# Reading a nanobody interface, mutation by mutation

The target, a putative thioredoxin from Methanosphaera stadtmanae: MVVLLEVFTSKNCPFCPKAIAAVEEAVKELGSQVEYKHYDVDEDVDKTMEYKIMSVPTIVVNGRVAFRDAPEPKRLISKIKRNMK

The starting nanobody: QVQLVESGGGLVQAGGSLRLSCAASGFTISDLWMYWYRQAPGKEREWVAAIKDGGGRIRYADSVKGRFTISRDNAKNTVYLQMNSLKPEDTAVYYCNVLLFYPLPDESGYWGQGTQVTVSA

Backbone model:
Amino acid sequence: MVVLLEVFTSKNCPFCPKAIAAVEEAVKELGSQVEYKHYDVDEDVDKTMEYKIMSVPTIVVNGRVAFRDAPEPKRLISKIKRNMK
Amino acid sequence: QVQLVESGGGLVQAGGSLRLSCAASGFTISDLWMYWYRQAPGKEREWVAAIKDGGGRIRYADSVKGRFTISRDNAKNTVYLQMNSLKPEDTAVYYCNVLLFYPLPDESGYWGQGTQVTVSA
């Protein structure tokens, strides 16, 4: 089952680069088992409001908020794997 | 501590108007996305409108486009929602919110009490 991984960031967000790096590492490791989408809260306003994103960075797994921080890649990968079943 | 206090709700006849206010404290609303959401009885909260400082970046949900106007007054640290041509389906509790560059320690801190809008047929 493919996991949908969605990341919300802003250009002025100091911890967003670290969250992006963690997500990219997870995508590299899990390959086709994840579908990755990156949203900029300044451009993707409708999506940001639809998911009720109230801080950045925010990582969403299968439509549910999973992290409101920049997690270590291992933590992120474990969360994604729990959502594959 | 981030606080948002909504006001201006009430009972109004269909076709009428109301102006909601959202007074912010604990942060400065300048350069931040500010939002209005609403929640009708038995439904999930849905987004209504958004505004960001810096050139009038504004978005509306399709259901309110052309009838609602979001605005802000940075000097008063306040966001407004002007609601015109109100319909019974606009009946809901209206909530104001903000997008932050840091999470709040408690999930309940993201939502205030809201302000009730009731539109009679």

The site combines a helical stretch of the target, including V45, D46 and M49, with loops carrying S10, D42, K52 to V56, and R68. The nanobody's CDR1, CDR2 and framework meet the helix and D42, while CDR3 runs alongside target M54 to V56.

All structures and outcomes here are computed, and none has been measured. Numbering is sequential along each chain, without an antibody scheme. Mutations always belong to the binder, and the parent sequence is the best design so far.

## 1. Y102R + P103L + Y110F

In CDR3, Y102 grazes target S55 and V56, P103 rests against target R68, and Y110 against target M54. Compared with the parent sequence, this variant shows a large loss of predicted affinity. No reliable pose emerges. Replacing proline may loosen the loop, but the mutations cannot be separated.

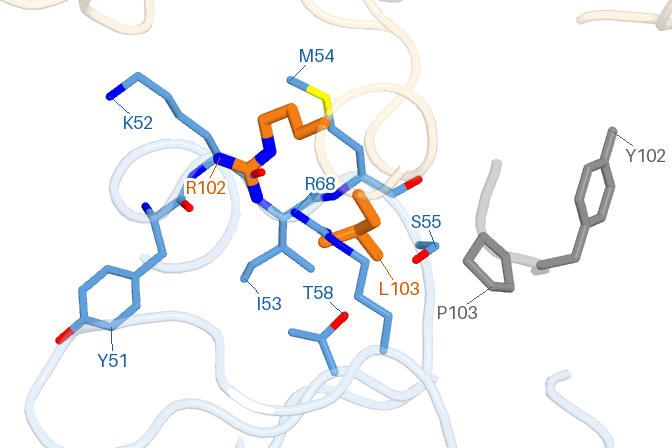
Y102R and P103L laid onto the parent's pose near target M54, S55 and R68, with old side chains gray, new ones orange and target residues blue. These views use one predicted model apiece and draw its polar contacts as dashes; the text goes by what most predictions agree on, which may be fewer bonds.

## 2. Y35F + N97D + F101Y

Y35 in CDR1 contacts target M49. In CDR3, N97 contacts target M54, and F101 target N12 and V56. Under these mutations, predicted affinity goes down. F35 and D97 keep their partners, and Y101 hydrogen-bonds to target D42, but binder K52 loses its salt bridge to that aspartate. The new bond may simply compete with an existing one.

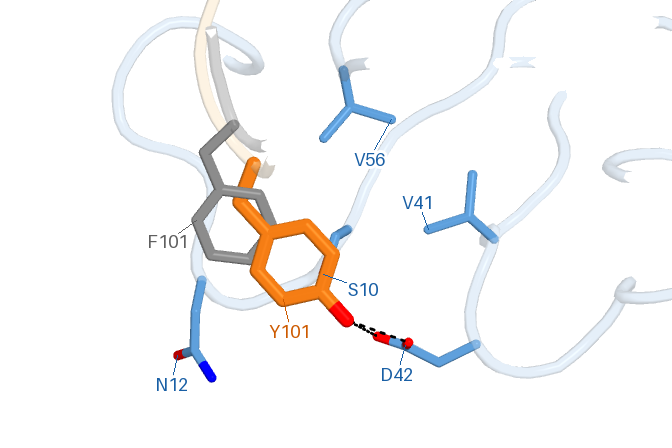
F101Y beside target S10, N12, D42 and V56.

## 3. F101S + Y102S + P103F

These CDR3 neighbours touch target N12 and V56, S55 and V56 (lightly), and R68, respectively. The short version: likely much worse binding. The complex cannot be placed with confidence. Trading aromatic rings for serines and removing proline plausibly costs both nonpolar surface and loop shape.

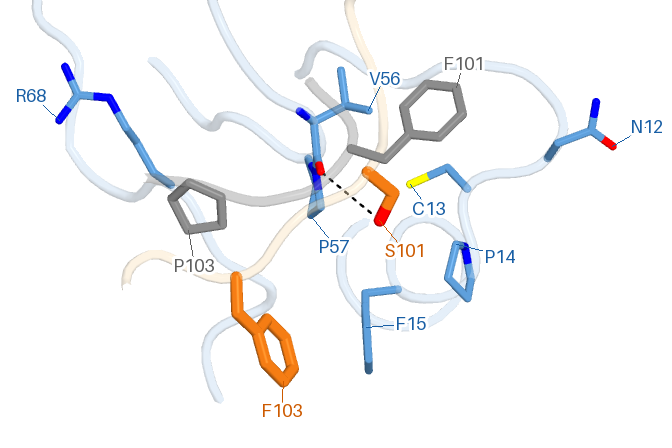
F101S and P103F near target N12, F15, V56 and R68.

## 4. Y35T

The CDR1 tyrosine lies against target M49. The modelled grip of the Y35T variant tightens, and it becomes the parent sequence. T35 still touches M49, while binder W33 now reaches M49, W47 reaches target E50, and L99 reaches target M54. A smaller side chain probably lets its neighbours settle closer to the target.

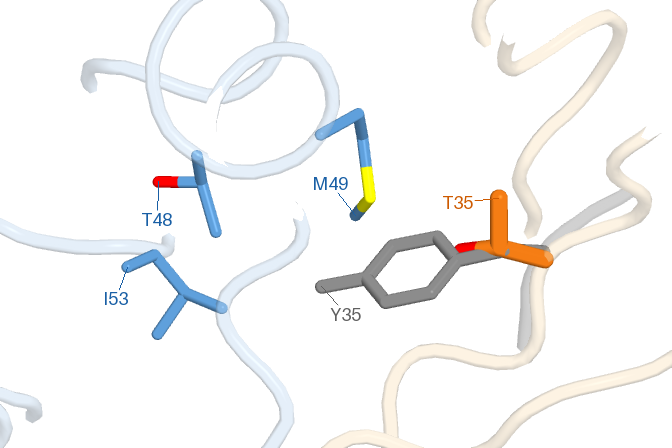
Y35T beside target T48, M49 and I53.

## 5. S30D + T35Y + F101D

S30 in CDR1 has no lasting partner, T35 touches target M49, and F101 touches target V56. Against the parent sequence, predicted affinity is lower. D30 remains unengaged and D101 only skims target C13, P14 and V56. With tyrosine restored, the W33 contact with target M49 and the W47 contacts with target D46 and E50 disappear. This fits crowding at 35, though the aspartates may contribute.

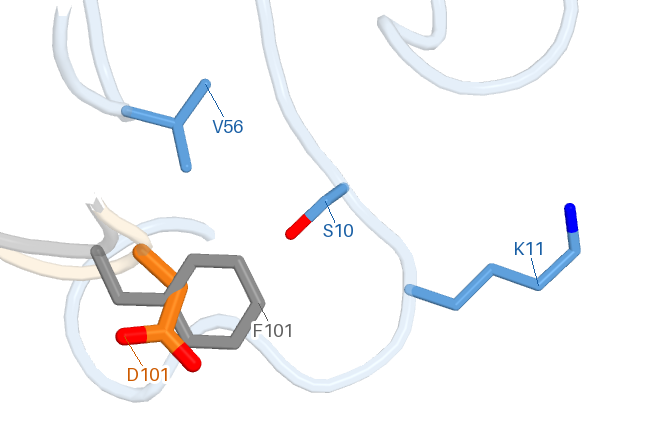
F101D near target S10, K11 and V56.

## 6. W33F + R59S + Y102R

W33 in CDR1 hydrogen-bonds to target D42 and the V41 backbone, and covers V45 and M49. R59 in CDR2 touches target V45 and pairs with D46, while Y102 brushes target S55 and V56. Predicted affinity falls steeply, with no dependable pose. Phenylalanine lacks tryptophan's NH donor and serine cannot form a salt bridge, so several losses may add up.

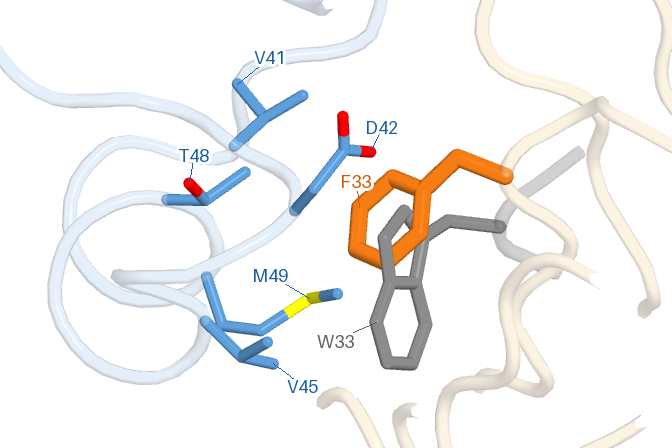
W33F beside target V41, D42, V45 and M49.

## 7. T35S + R59N + L100S

T35 meets target M49, R59 meets target V45 and D46, and the L100 backbone in CDR3 hydrogen-bonds to the backbone of target M54 and V56. In short, expect far weaker binding. The model finds no convincing arrangement. Serine could make the same backbone bonds, but might hold the loop less firmly, and the other mutations also remove side-chain bulk.

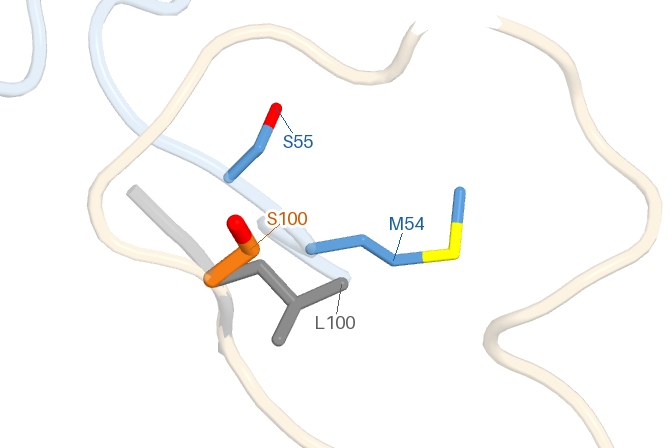
L100S beside target M54 and S55.

## 8. V98G

V98 in CDR3 makes only glancing contact with target M54. The predicted grip of this variant loosens sharply, and its pose is unresolved. So little contact cannot explain the loss. Valine favors an extended backbone whereas glycine is flexible, so V98 probably supports the loop that presents L99 and L100.

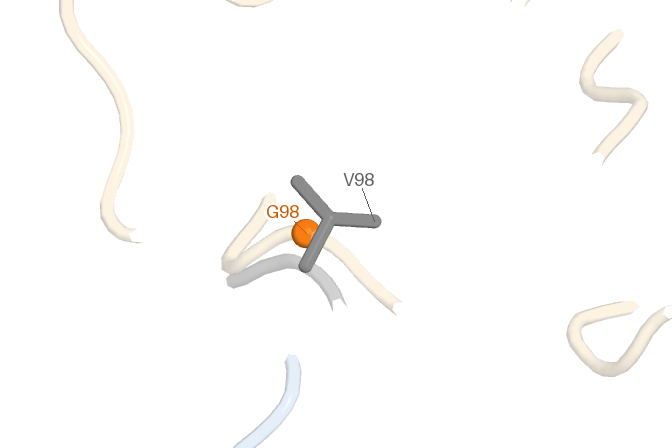
V98G, with no target residue close enough to be drawn.

## 9. R59K + N97D + Y102F

R59 contacts target V45 and D46, N97 contacts target M54, and Y102 skims target S55 and V56. Relative to the parent sequence, the variant suffers a large predicted loss of affinity and yields no trustworthy pose. These mutations look conservative, but N97D puts a charge beside a methionine, a possible cost shared with variant 2.

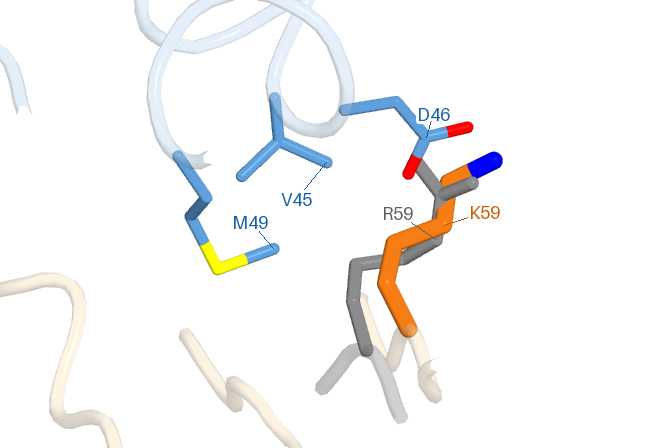
R59K near target V45, D46 and M49.

## 10. Y102M

The tyrosine sits at the edge of target S55 and V56. Under Y102M, computed affinity goes down. M102 gains a backbone hydrogen bond with target V56 and P103 reaches target F15 and D69, but framework W47 loses target D46. Gains at the loop may come at a cost across the interface.

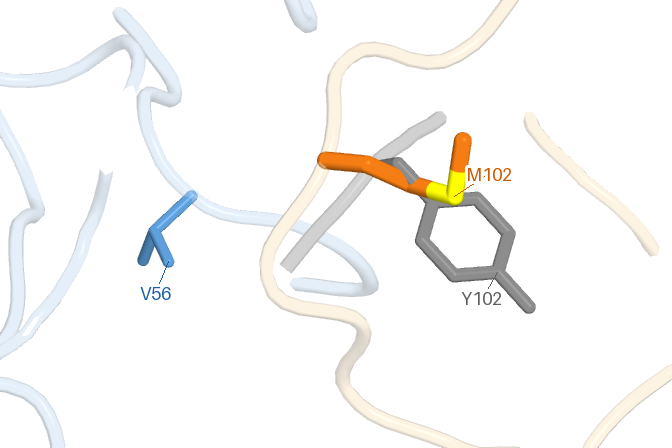
Y102M beside target V56.

## 11. L99V

L99 in CDR3 nestles among target V41, I53, M54, S55 and V56. The short version: likely worse binding. V99 keeps V41, I53 and S55 but misses M54 and V56, and binder E107 loses its salt bridge with target R68. Valine is probably too short to fill this largely hydrophobic patch.

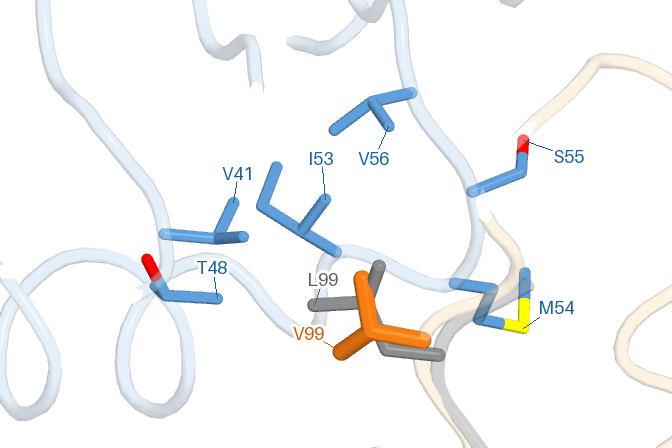
L99V among target V41, I53, M54, S55 and V56.

## 12. Y110M

Y110 in CDR3 leans on target M54 and R68. The modelled grip of the Y110M variant loosens. M110 retains M54 but not R68, and W47 again loses target D46. A flat aromatic ring may suit the arginine better than a flexible chain does.

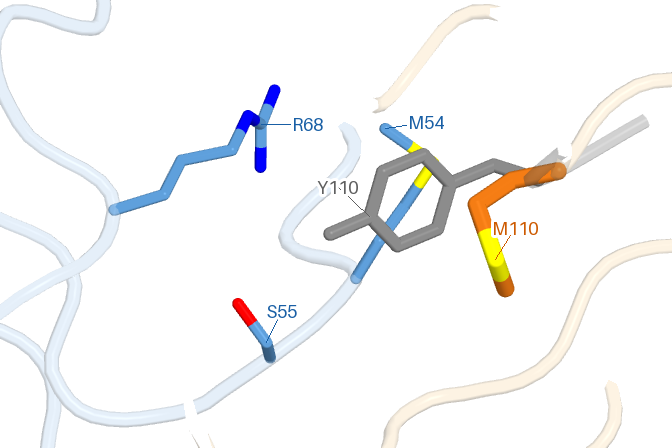
Y110M near target M54, S55 and R68.

## 13. Y102W

Y102 has only marginal contact with target S55 and V56. Compared with the parent sequence, Y102W shows a loss of predicted affinity. Tryptophan engages those residues no better, while F101 loses target V56 and W47 loses target D46. The larger ring seems to disturb the fit without adding useful surface.

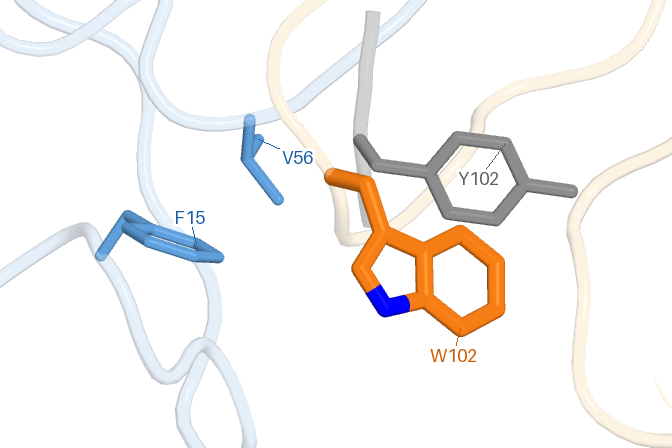
Y102W near target F15 and V56.

## 14. R57N + R59Y + Y110F

In CDR2, R57 binds the side chain and backbone of target D42, and R59 meets target V45 and D46. Y110 touches target M54 and R68. Predicted affinity drops heavily, leaving no credible pose. Removing both arginines from an acidic surface is a plausible cause, although Y110F may share responsibility.

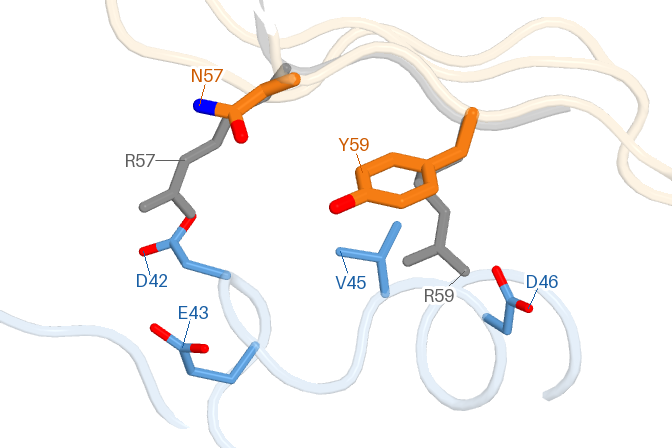
R59Y and R57N laid onto the parent's pose near target D42, E43, V45 and D46.

## 15. T35P + K52R + R57T

T35 touches target M49, while binder K52 and R57 in CDR2 both form salt bridges with target D42. In brief: likely no change in binding, and the parent sequence stays. P35 keeps M49, R52 pairs with D42, and T57 makes no persistent contact. Another compact residue seems acceptable at 35, and arginine at 52 may cover for the lost charge.

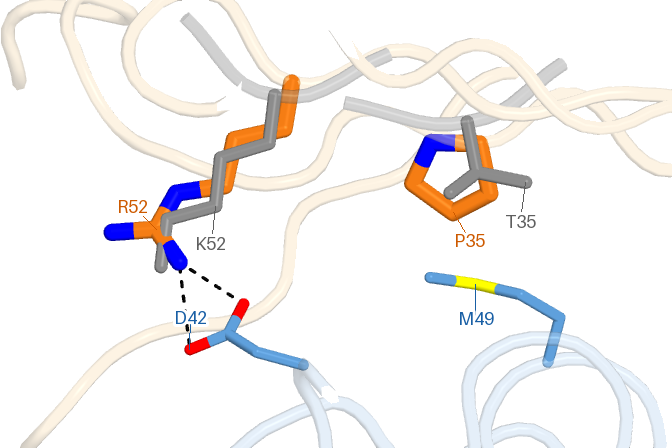
K52R and T35P with target D42 and M49.

## 16. L100I

L100 pairs its backbone with target M54 and V56. The predicted grip of this variant loosens. I100 preserves those hydrogen bonds, and Y102 even adds a backbone bond to target V56. The contacts do not explain the decline, though branching close to the backbone may fit poorly here.

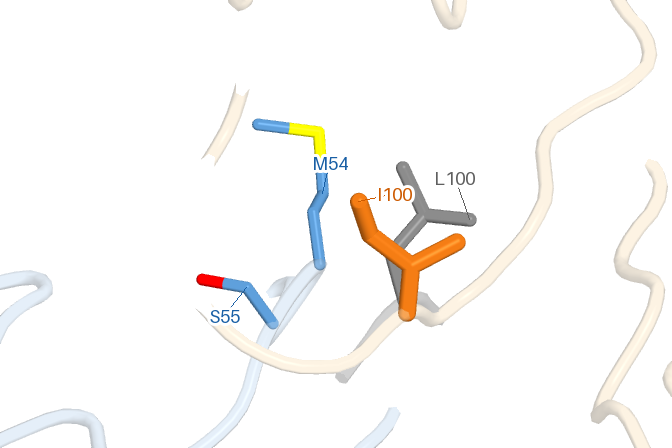
L100I beside target M54 and S55.

## 17. R59H + L100F + F101Q

R59 touches target V45 and pairs with D46, L100 bonds to the backbone of target M54 and V56, and F101 rests on V56. Compared with the parent sequence, this variant gains predicted affinity, and all its mutations are carried forward.

H59 keeps V45 without the salt bridge, F100 keeps the backbone bonds, and Q101 hydrogen-bonds to target S10. Y102 forms a backbone bond with target V56 and P103 meets target F15 and P57, while Y110 leaves target M54. A better-seated CDR3 may outweigh the losses, but no individual mutation can take the credit.

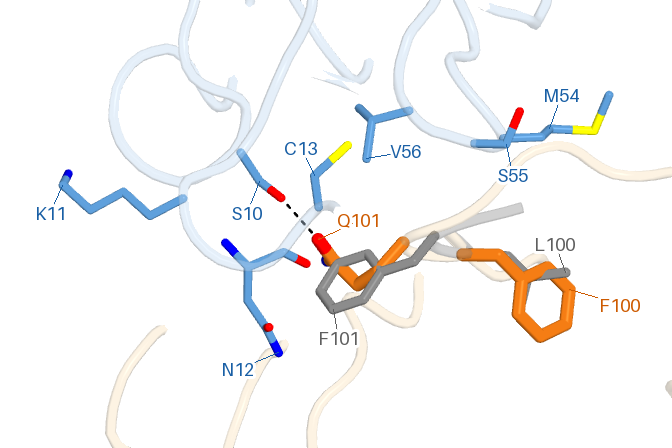
F101Q and L100F near target S10, N12, M54 and V56.

## 18. Y102K

Y102 now shares a backbone hydrogen bond with target V56. Under Y102K, predicted affinity holds roughly steady, so the parent sequence is retained. K102 only brushes target S55 and V56, and P103 loses target P57, but L104 gains side-chain and backbone contact with target R68. These changes may offset each other.

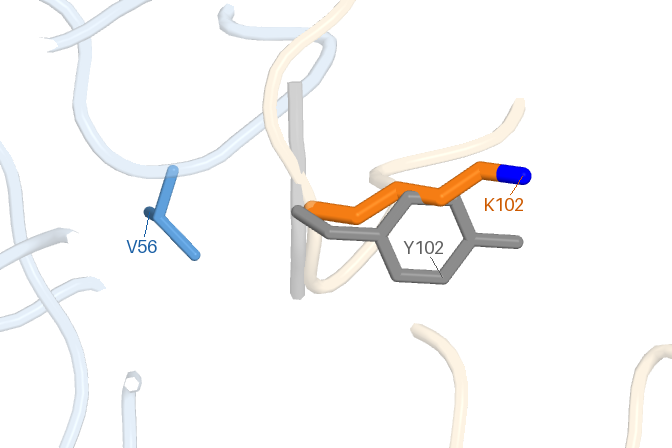
Y102K beside target V56.

## 19. A50Q + F100L + L104N

A50 in CDR2 touches target M49. In CDR3, F100 bonds to the backbone of target M54 and V56, and L104 touches target S55. The short version: likely far worse binding, with no reliable pose. Leucine at 100 worked in earlier parents, so crowding of M49 by glutamine or the polar change at 104 is more suspect, though neither is isolated.

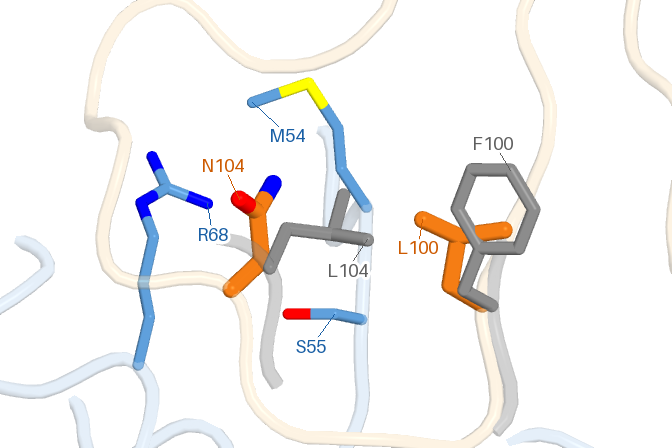
F100L and L104N near target M54, S55 and R68.

## What this target wants

The best design is variant 17, carrying Y35T + R59H + L100F + F101Q. Its predicted binding is far better than the start's, with moderate confidence in the interface.

Its sequence: QVQLVESGGGLVQAGGSLRLSCAASGFTISDLWMTWYRQAPGKEREWVAAIKDGGGRIHYADSVKGRFTISRDNAKNTVYLQMNSLKPEDTAVYYCNVLFQYPLPDESGYWGQGTQVTVSA

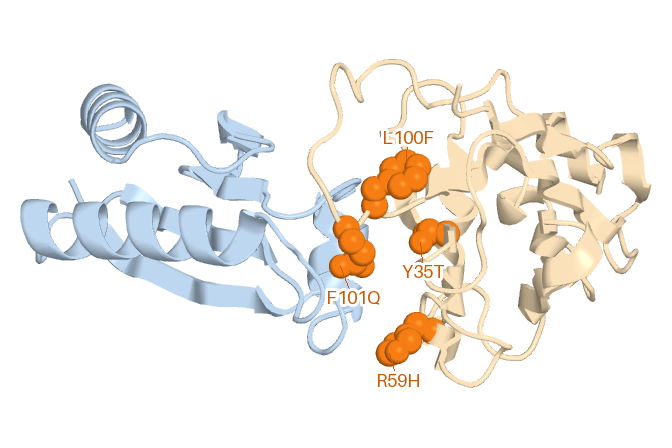
The final complex, with the target pale blue, the binder pale orange and side chains that differ from the start as orange spheres.

Around target M49, the predictions favor a compact residue such as threonine at binder position 35, with A50 and the aromatic W33, Y37 and W47 nearby. At target D42 they favor keeping the W33 hydrogen bond and positive charge from binder positions 52 and 57. A salt bridge from position 59 to target D46 appears dispensable, at least alongside F100 and Q101.

Along target M54 to V56, they favor valine supporting the loop at 98, leucine's reach at 99, and backbone pairing at 100. Phenylalanine at 100 and a polar glutamine reaching target S10 from 101 are supported as part of a combination. Proline at 103 and tyrosine at 110 are worth retaining.

The predictions argue against tyrosine's bulk at 35, glycine at 98, valine at 99, isoleucine at 100, methionine or tryptophan at 102, and methionine at 110. Less certainly, they discourage a negative charge at 97 and removing both CDR2 arginines together.